Designing a minibinder against a Burkholderiales nuclease

Target nuclease, possibly a single domain of the protein: MAALVWPAASHAWPARVQRVADGDTVWVQRLHITAPPGKPQLVRLQGIDAPEGCQAGGDAATQALRARVLNEVVELTPLGDDVHGRLLARVHLGGHDVGRDLVLQGLAWSYRYKGDPGPYAAEEAAARQARRGLFAAGAPEPQPPRAFRQQHGRCVYQHGHPQQRP

Starting binder, 75 residues: MSEEELREALQAIYDEFMENMRKAQKVLEDFLEKVFNGGGEGVSEEEIREFFKNSIQNLIDWTKYFFYKVAAALQ

Predicted structure:
């Protein structure tokens, strides 16, 4: 297998969450001793896949992440940039893995790639068994976000509110 | 975590916080020297306001981080 090996020695660093973009993406300002604060940096939570903002379950995931981390100081463990130039990072608040907690609550899926069920497969299974969030009884589980994007494109934001493309 | 591991973790967290506070003190001292001892144009009123607004936010953020690190160690 030709998998890339990430450096094991990446330093975690603190940042204030300035804005929550959707259920797996935030804007942060790295904490620095010198003023002024740096330009906000876009971060994707490693290992999870939240519904798109305009997708079923997207608002709930976005609002839950917002309630948990907005204006809080989180610890980021960087894993590199994704193909879109976003910082891919594991995010902790007070020692708790925020992405893991979202999956456990049924607000996001474990990130699946080519048969790999991802780092939170057990948490996803627990959320599914407990019928939390995305897995609630009485509604069909939404399609995976990748399939949703392929079918509907990216959400369009009007006055900060995500809409599906016509 | 053993009692000894907890004590070491708390010491490390405290040492990091205090070092950051010393660095913040230095930043404040350097800025105030510019305000009081700068020649010519000096530092504008808006720069002074922005500096202290940012300094207050930095203090809040570093204090939150300190206690979040303590909370993590106590789990």
């Amino acid at each position: 297998m030709a998998a890339l090996v990430w450096p094991a020695a990446s330093h975690a660093w603190p940042a204030r969450v300035q804005r929550v973009a959707d259920g797996d993406t935030v804007w942060v300002q790295r904490l620095h001793i010198t003023a002024p604060p740096g330009k906000p940096q876009l971060v994707r939570l490693q290992g999870i896949d939240a519904p798109e903002g305009c997708q079923a379950g997207g608002d709930a995931a976005t609002q839950a992440l917002r309630a948990r981390v907005l204006n809080e100081v989180v610890e980021l463990t960087p894993l590199g940039d994704d193909v879109h130039g976003r910082l891919l990072a594991r995010v902790h608040l007070g020692g708790h893995d925020v992405g893991r907690d979202l999956v456990l609550q049924g607000l996001a899926w474990s990130y699946r790639y080519k048969g790999d069920p991802g780092p939170y497969a057990a948490e996803e299974a627990a959320a599914r068994q407990a019928r939390r969030g995305l897995f609630a009884a009485g509604a069909p589980e939404p399609q995976p976000p990748r399939a949703f994007r392929q079918q509907h494109g990216r959400c369009v934001y009007q006055h900060g509110h995500p809409q599906q493309r016509p | 975590m053993s009692e000894e591991e907890l004590r070491e973790a708390l010491q490390a967290i405290y040492d990091e916080f205090m070092e950051n506070m010393r660095k913040a003190q230095k930043v404040l001292e350097d800025f105030l020297e510019k305000v009081f001892n700068g020649g010519g144009e000096g530092v504008s009123e808006e720069e002074i306001r922005e500096f202290f607004k940012n300094s207050i936010q930095n203090l809040i953020d570093w204090t939150k981080y300190f206690f979040y690190k303590v909370a993590a160690a106590l789990q």

The site combines target strand residues, including Pro14, Arg16, Val73 and Glu75, with loops spanning Leu31 to Pro37 and Leu93 to His96. The binder's second helix supplies most contacts, while its first rests against target Ile33 and Thr34. All structures and binding effects here are computed, not measured, and may be mistaken. Each design modifies the current lead, the best binder so far.

1. Q: Binder Lys23, in helix 1, lies against target Ile33. Binder Tyr65, in helix 2, touches target Pro14 and Val73 and hydrogen-bonds to Glu75. What do the replacements K23F and Y65H do? A: Computed binding goes down, so the starting design remains the lead. Phe23 contacts target Thr34 instead, and His65 keeps only Pro14. Reduced contact with the strands may contribute.

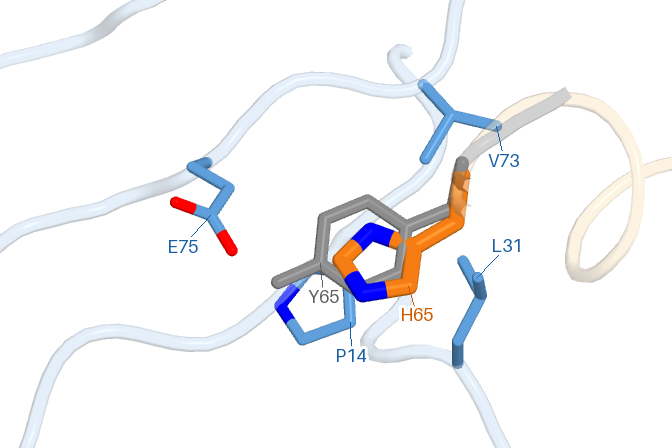
Y65H near target Pro14, Leu31, Val73 and Glu75, with the old side chain gray, the new one orange and target residues blue. Here and below, any dashes link polar atoms that lie close in one sampled model; the discussion ignores those that don't recur across predictions.

2. Q: Binder Ser55 and Lys69, in helix 2, make no lasting target contact. How do S55R and K69R fare? A: The design ranks higher and becomes the current lead. Arg55 hydrogen-bonds to the backbone of target Ile33, and Arg69 grazes target Glu75. Arginine's reach probably helps, though neither replacement is tested alone.

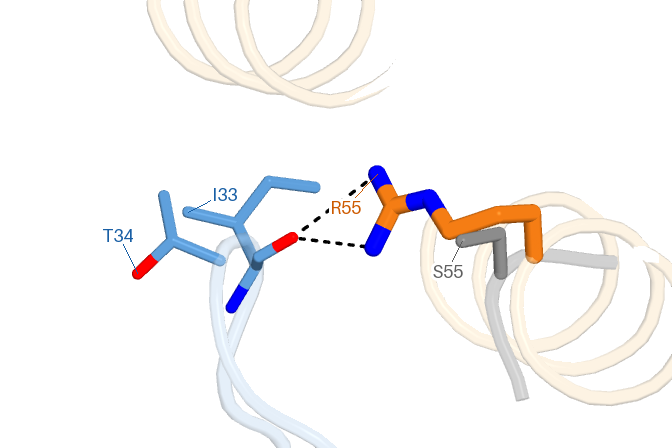
S55R beside target Ile33 and Thr34.

3. Q: Binder Arg55 bonds to the target's Ile33 backbone, while binder Asp61 forms a salt bridge with target Arg16 and touches Leu31 and Val73. What follows from R55S and D61L? A: Computed binding drops sharply, and the lead stands. Leu61 keeps the same neighbors but cannot form a salt bridge, and Ser55 loses contact. Removing both polar links likely explains the decline.

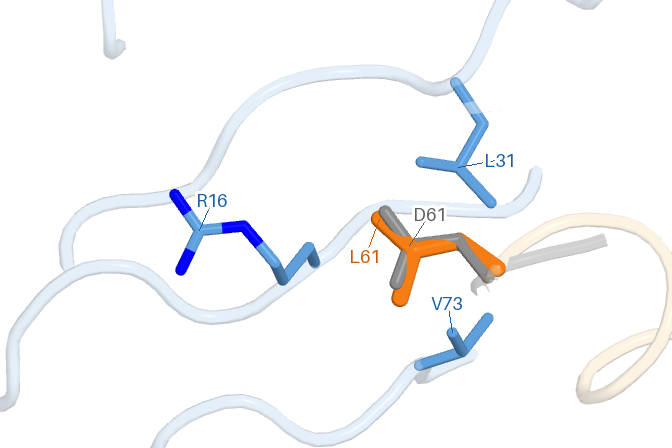
D61L among target Arg16, Leu31 and Val73.

4. Q: Binder Lys23 and Arg55 both contact target Ile33. What happens with K23I and R55P? A: The pair is computed to be strongly unfavorable and is discarded. No reliable binding arrangement emerges. Proline lacks a backbone amide hydrogen and may distort helix 2, although K23I could also contribute.

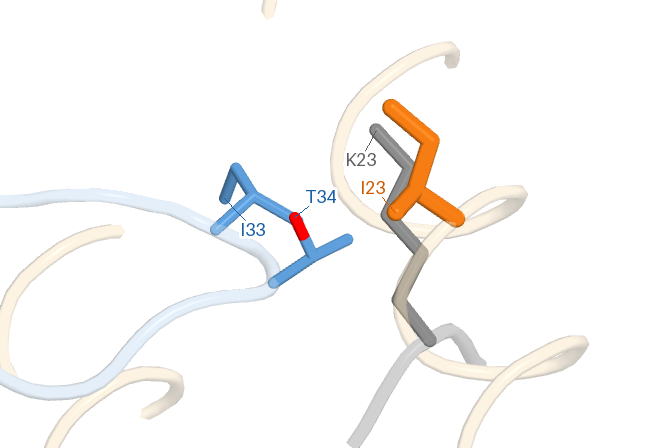
K23I near target Ile33 and Thr34.

5. Q: Binder Val27, in helix 1, touches target Thr34, and binder Trp62, in helix 2, covers target Pro14 and Leu31 through Ile33. What about V27T and W62Y? A: Predicted binding is essentially unchanged, and the lead stays. Thr27 only brushes Thr34, while Tyr62 leaves Pro14 but hydrogen-bonds to the Leu31 and Ile33 backbones. New bonds may offset lost packing.

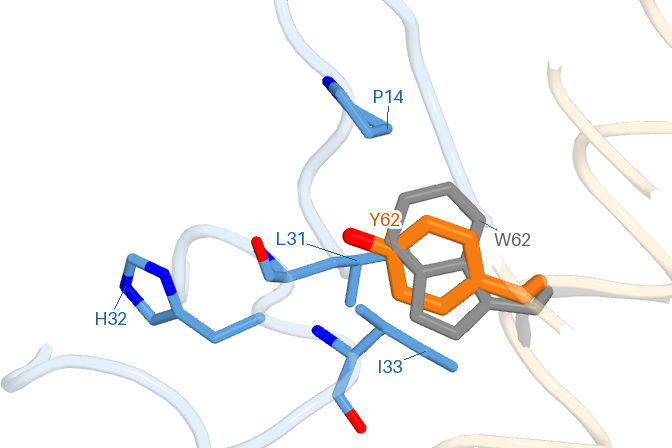
W62Y with target Pro14, Leu31, His32 and Ile33.

6. Q: Binder Tyr65 contacts target Pro14 and Val73 and hydrogen-bonds to Glu75. One turn along, binder Tyr68 hydrogen-bonds to target Glu72 and touches Val73, Leu93 and Gly94. What do Y65L and Y68N do? A: They are predicted to boost binding and are carried forward. Leu65 sits against Pro14, Val73 and Glu75, while Asn68 bonds to the Val73 backbone and touches Gly94. Binder Arg69 now forms a salt bridge with Glu75, perhaps because smaller neighbors give it access.

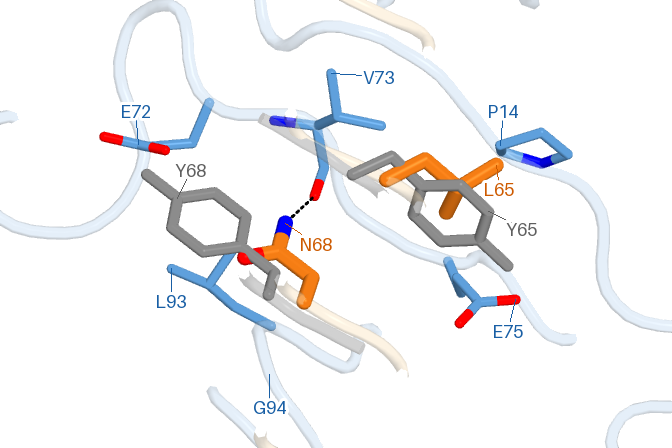
Y65L and Y68N facing target Pro14, Glu72, Val73, Glu75, Leu93 and Gly94.

7. Q: Binder Glu16, in helix 1, has no stable target partner, and binder Asn68 bonds to the target's Val73 backbone. How do E16L and N68L fare? A: The design ranks lower and is set aside. Leu16 stays off the interface, and Leu68 touches target Val73, Leu93 and Gly94. That nonpolar contact seemingly fails to repay the lost hydrogen bond.

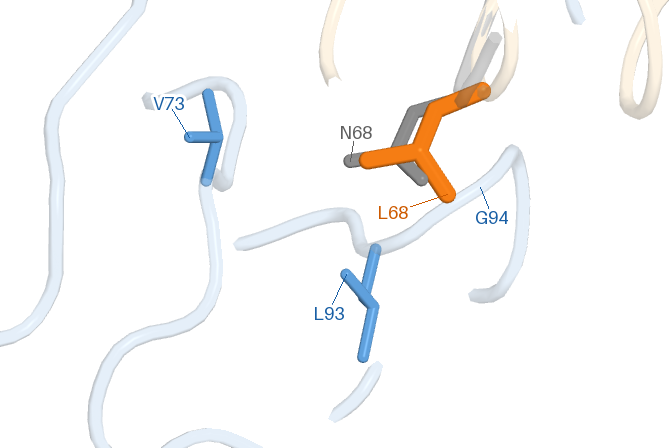
N68L beside target Val73, Leu93 and Gly94.

8. Q: Binder Ile13, in helix 1, makes no regular target contact, while binder Arg69 pairs with target Glu75. What results from I13V and R69E? A: Computed binding falls steeply, so neither is kept. Val13 gains no contact, and Glu69 puts a negative charge beside Glu75. Exchanging attraction for repulsion is the likeliest cause.

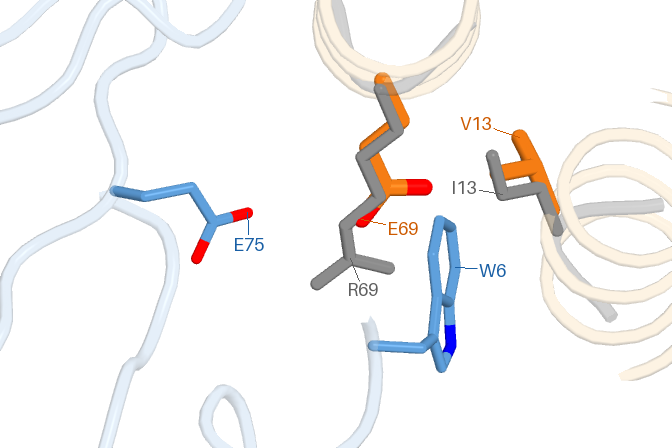
R69E and I13V with target Trp6 and Glu75.

9. Q: Binder Lys23 rests on target Ile33, and binder Asp61 pairs with target Arg16. What is the effect of K23E and D61E? A: The design ranks far lower, leaving the lead in place. Its position on the target is uncertain, so contacts offer no explanation. Glutamate may be too long at position 61, or the charge reversal at 23 may be costly.

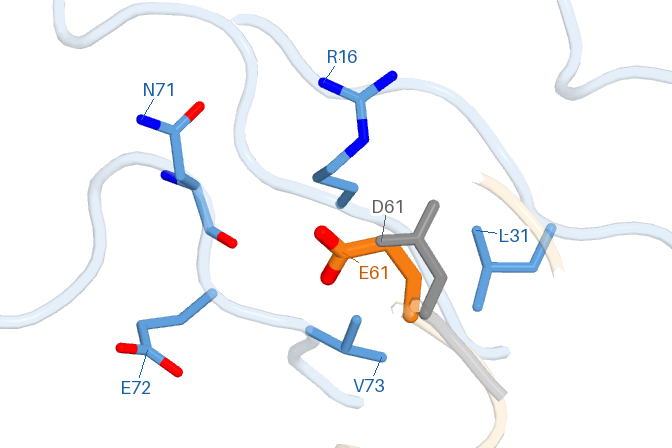
D61E, overlaid on the earlier design's pose, near target Arg16, Leu31 and Val73.

10. Q: Binder Ile13 lies outside the interface, whereas binder Leu65 meets target Pro14, Val73 and Glu75. What do I13L and L65A do? A: They are predicted to diminish binding greatly and are dropped. The binder cannot be placed with confidence. Alanine may be too small to cover this patch, though an effect of I13L cannot be excluded.

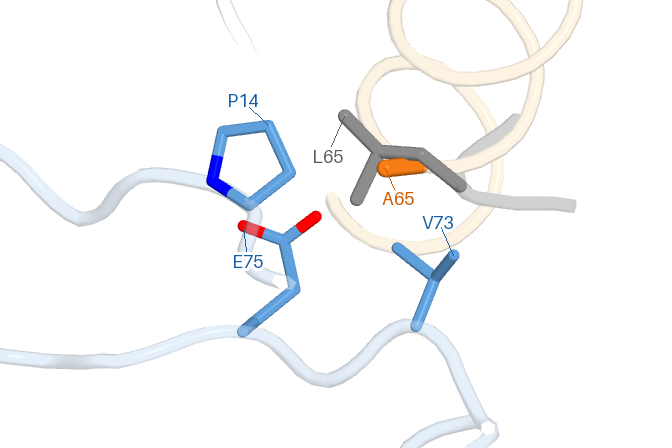
L65A facing target Pro14, Val73 and Glu75.

11. Q: In helix 2 of the current lead, Asn54 touches target Pro36 and Trp62 touches target Ile33. How do N54D and W62H fare? A: Computed binding goes up, making this the new lead. Asp54 skims target Pro36 and Pro37, while His62 keeps Ile33 and hydrogen-bonds to the target's His32 backbone. A compact polar ring may suit this loop, since the larger tyrosine also made backbone bonds in design 5 without a net gain. N54D may share the credit.

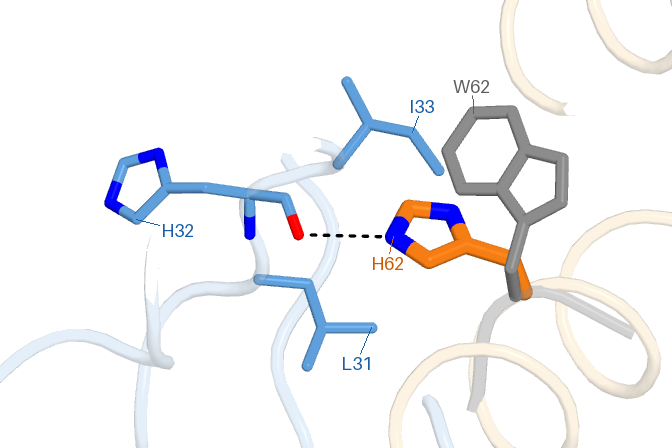
W62H beside target Leu31, His32 and Ile33.

12. Q: Binder Gln57, in helix 2, leans on target Arg16, and binder Leu65 on target Pro14, Val73 and Glu75. What happens with Q57Y and L65I? A: The pair is computed to be highly unfavorable, and the lead holds. Tyr57 leaves Arg16, Ile65 loses Glu75, and binder Lys64 loses its bond to the target's Asn71 backbone. Isoleucine branches closer to the backbone than leucine and may seat the helix poorly, but Q57Y could matter as much.

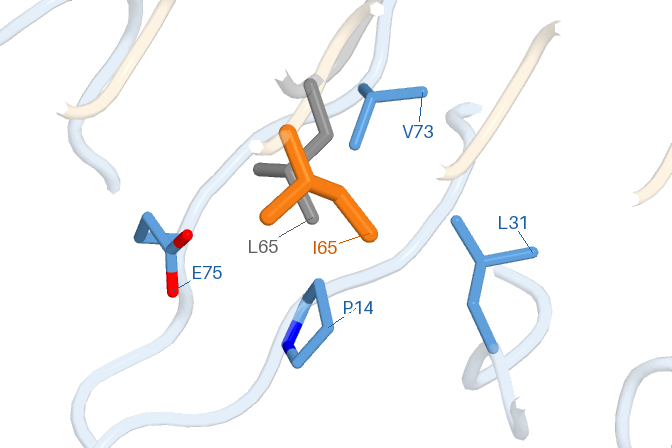
L65I among target Pro14, Leu31, Val73 and Glu75.

13. Q: Binder Asp61 pairs with target Arg16, and the binder's terminal Gln75 hydrogen-bonds to target His96 and the Gly94 backbone. What follows from D61R and Q75M? A: Predicted binding drops heavily, and neither is retained. No dependable pose is found. Arg61 would plausibly repel Arg16, and methionine cannot reproduce glutamine's side-chain hydrogen bonds.

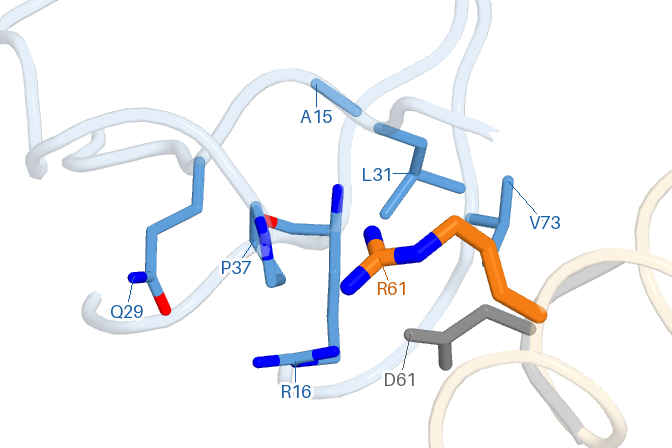
D61R, overlaid on the earlier design's pose, near target Arg16, Gln29, Leu31 and Val73.

14. Q: Binder Asn58, in helix 2, hydrogen-bonds to the backbones of target His32 and Ile33, and binder His62 to that of His32. What do N58Y and H62Y do? A: The design ranks lower, so the lead is unchanged. Tyr58 rests on Ile33 and Tyr62 on target Leu31 through Ile33, but those bonds disappear. Two bulky rings together may fit the loop's backbone less well.

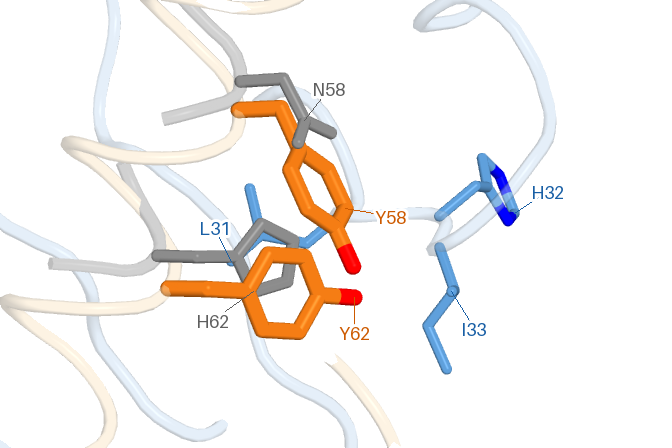
N58Y and H62Y beside target Leu31, His32 and Ile33.

15. Q: Binder Leu65 touches target Pro14, Val73 and Glu75, and binder Arg69 pairs with Glu75. How do L65F and R69N fare? A: They are predicted to diminish binding substantially and are not adopted. Phe65 retains only Pro14 and Val73, and Asn69 finds no steady partner. Losing the hold on Glu75 is probably responsible.

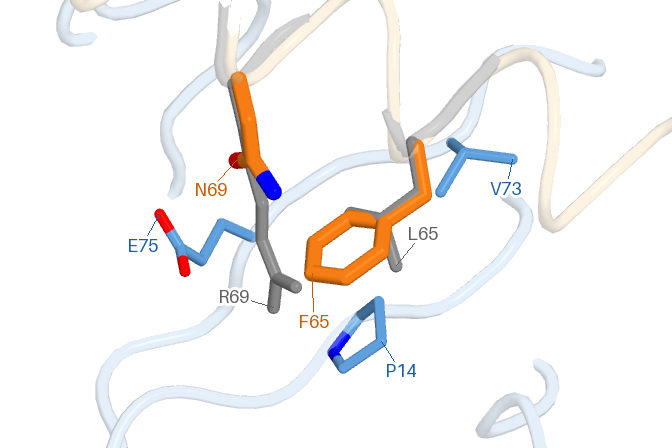
L65F and R69N facing target Pro14, Val73 and Glu75.

The best overall is design 11, which carries N54D, S55R, W62H, Y65L, Y68N and K69R. It ranks far higher than the start, and its interface is predicted with confidence.

Final binder: MSEEELREALQAIYDEFMENMRKAQKVLEDFLEKVFNGGGEGVSEEEIREFFKDRIQNLIDHTKLFFNRVAAALQ

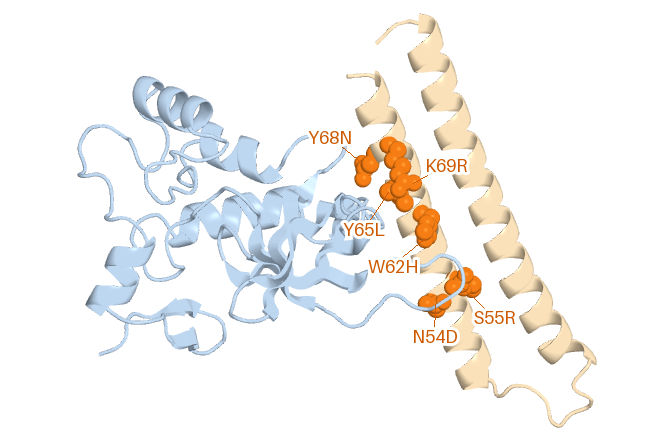
The final complex, with the target pale blue, the binder pale orange and side chains changed from the start as orange spheres.

The predictions favor a second helix with complementary charges around a hydrophobic center: binder Asp61 opposite target Arg16, binder Arg69 opposite target Glu75, and binder Leu65 over target Pro14 and Val73. They also favor polar side chains that reach the target's backbone, with binder Arg55, Asn58 and His62 at target His32 and Ile33, and binder Lys64 and Asn68 at target Asn71 and Val73. Binder Gln75 holds the target's Gly94 to His96 loop, while helix 1 rests on target Ile33 and Thr34.

Because replacements come in pairs, individual preferences remain inferences. With that caution, the predictions argue against removing or reversing the charges at binder positions 61 and 69, changing the size or branching of Leu65, putting proline in helix 2, and trading backbone hydrogen bonds for bulk at 58, 62 and 68.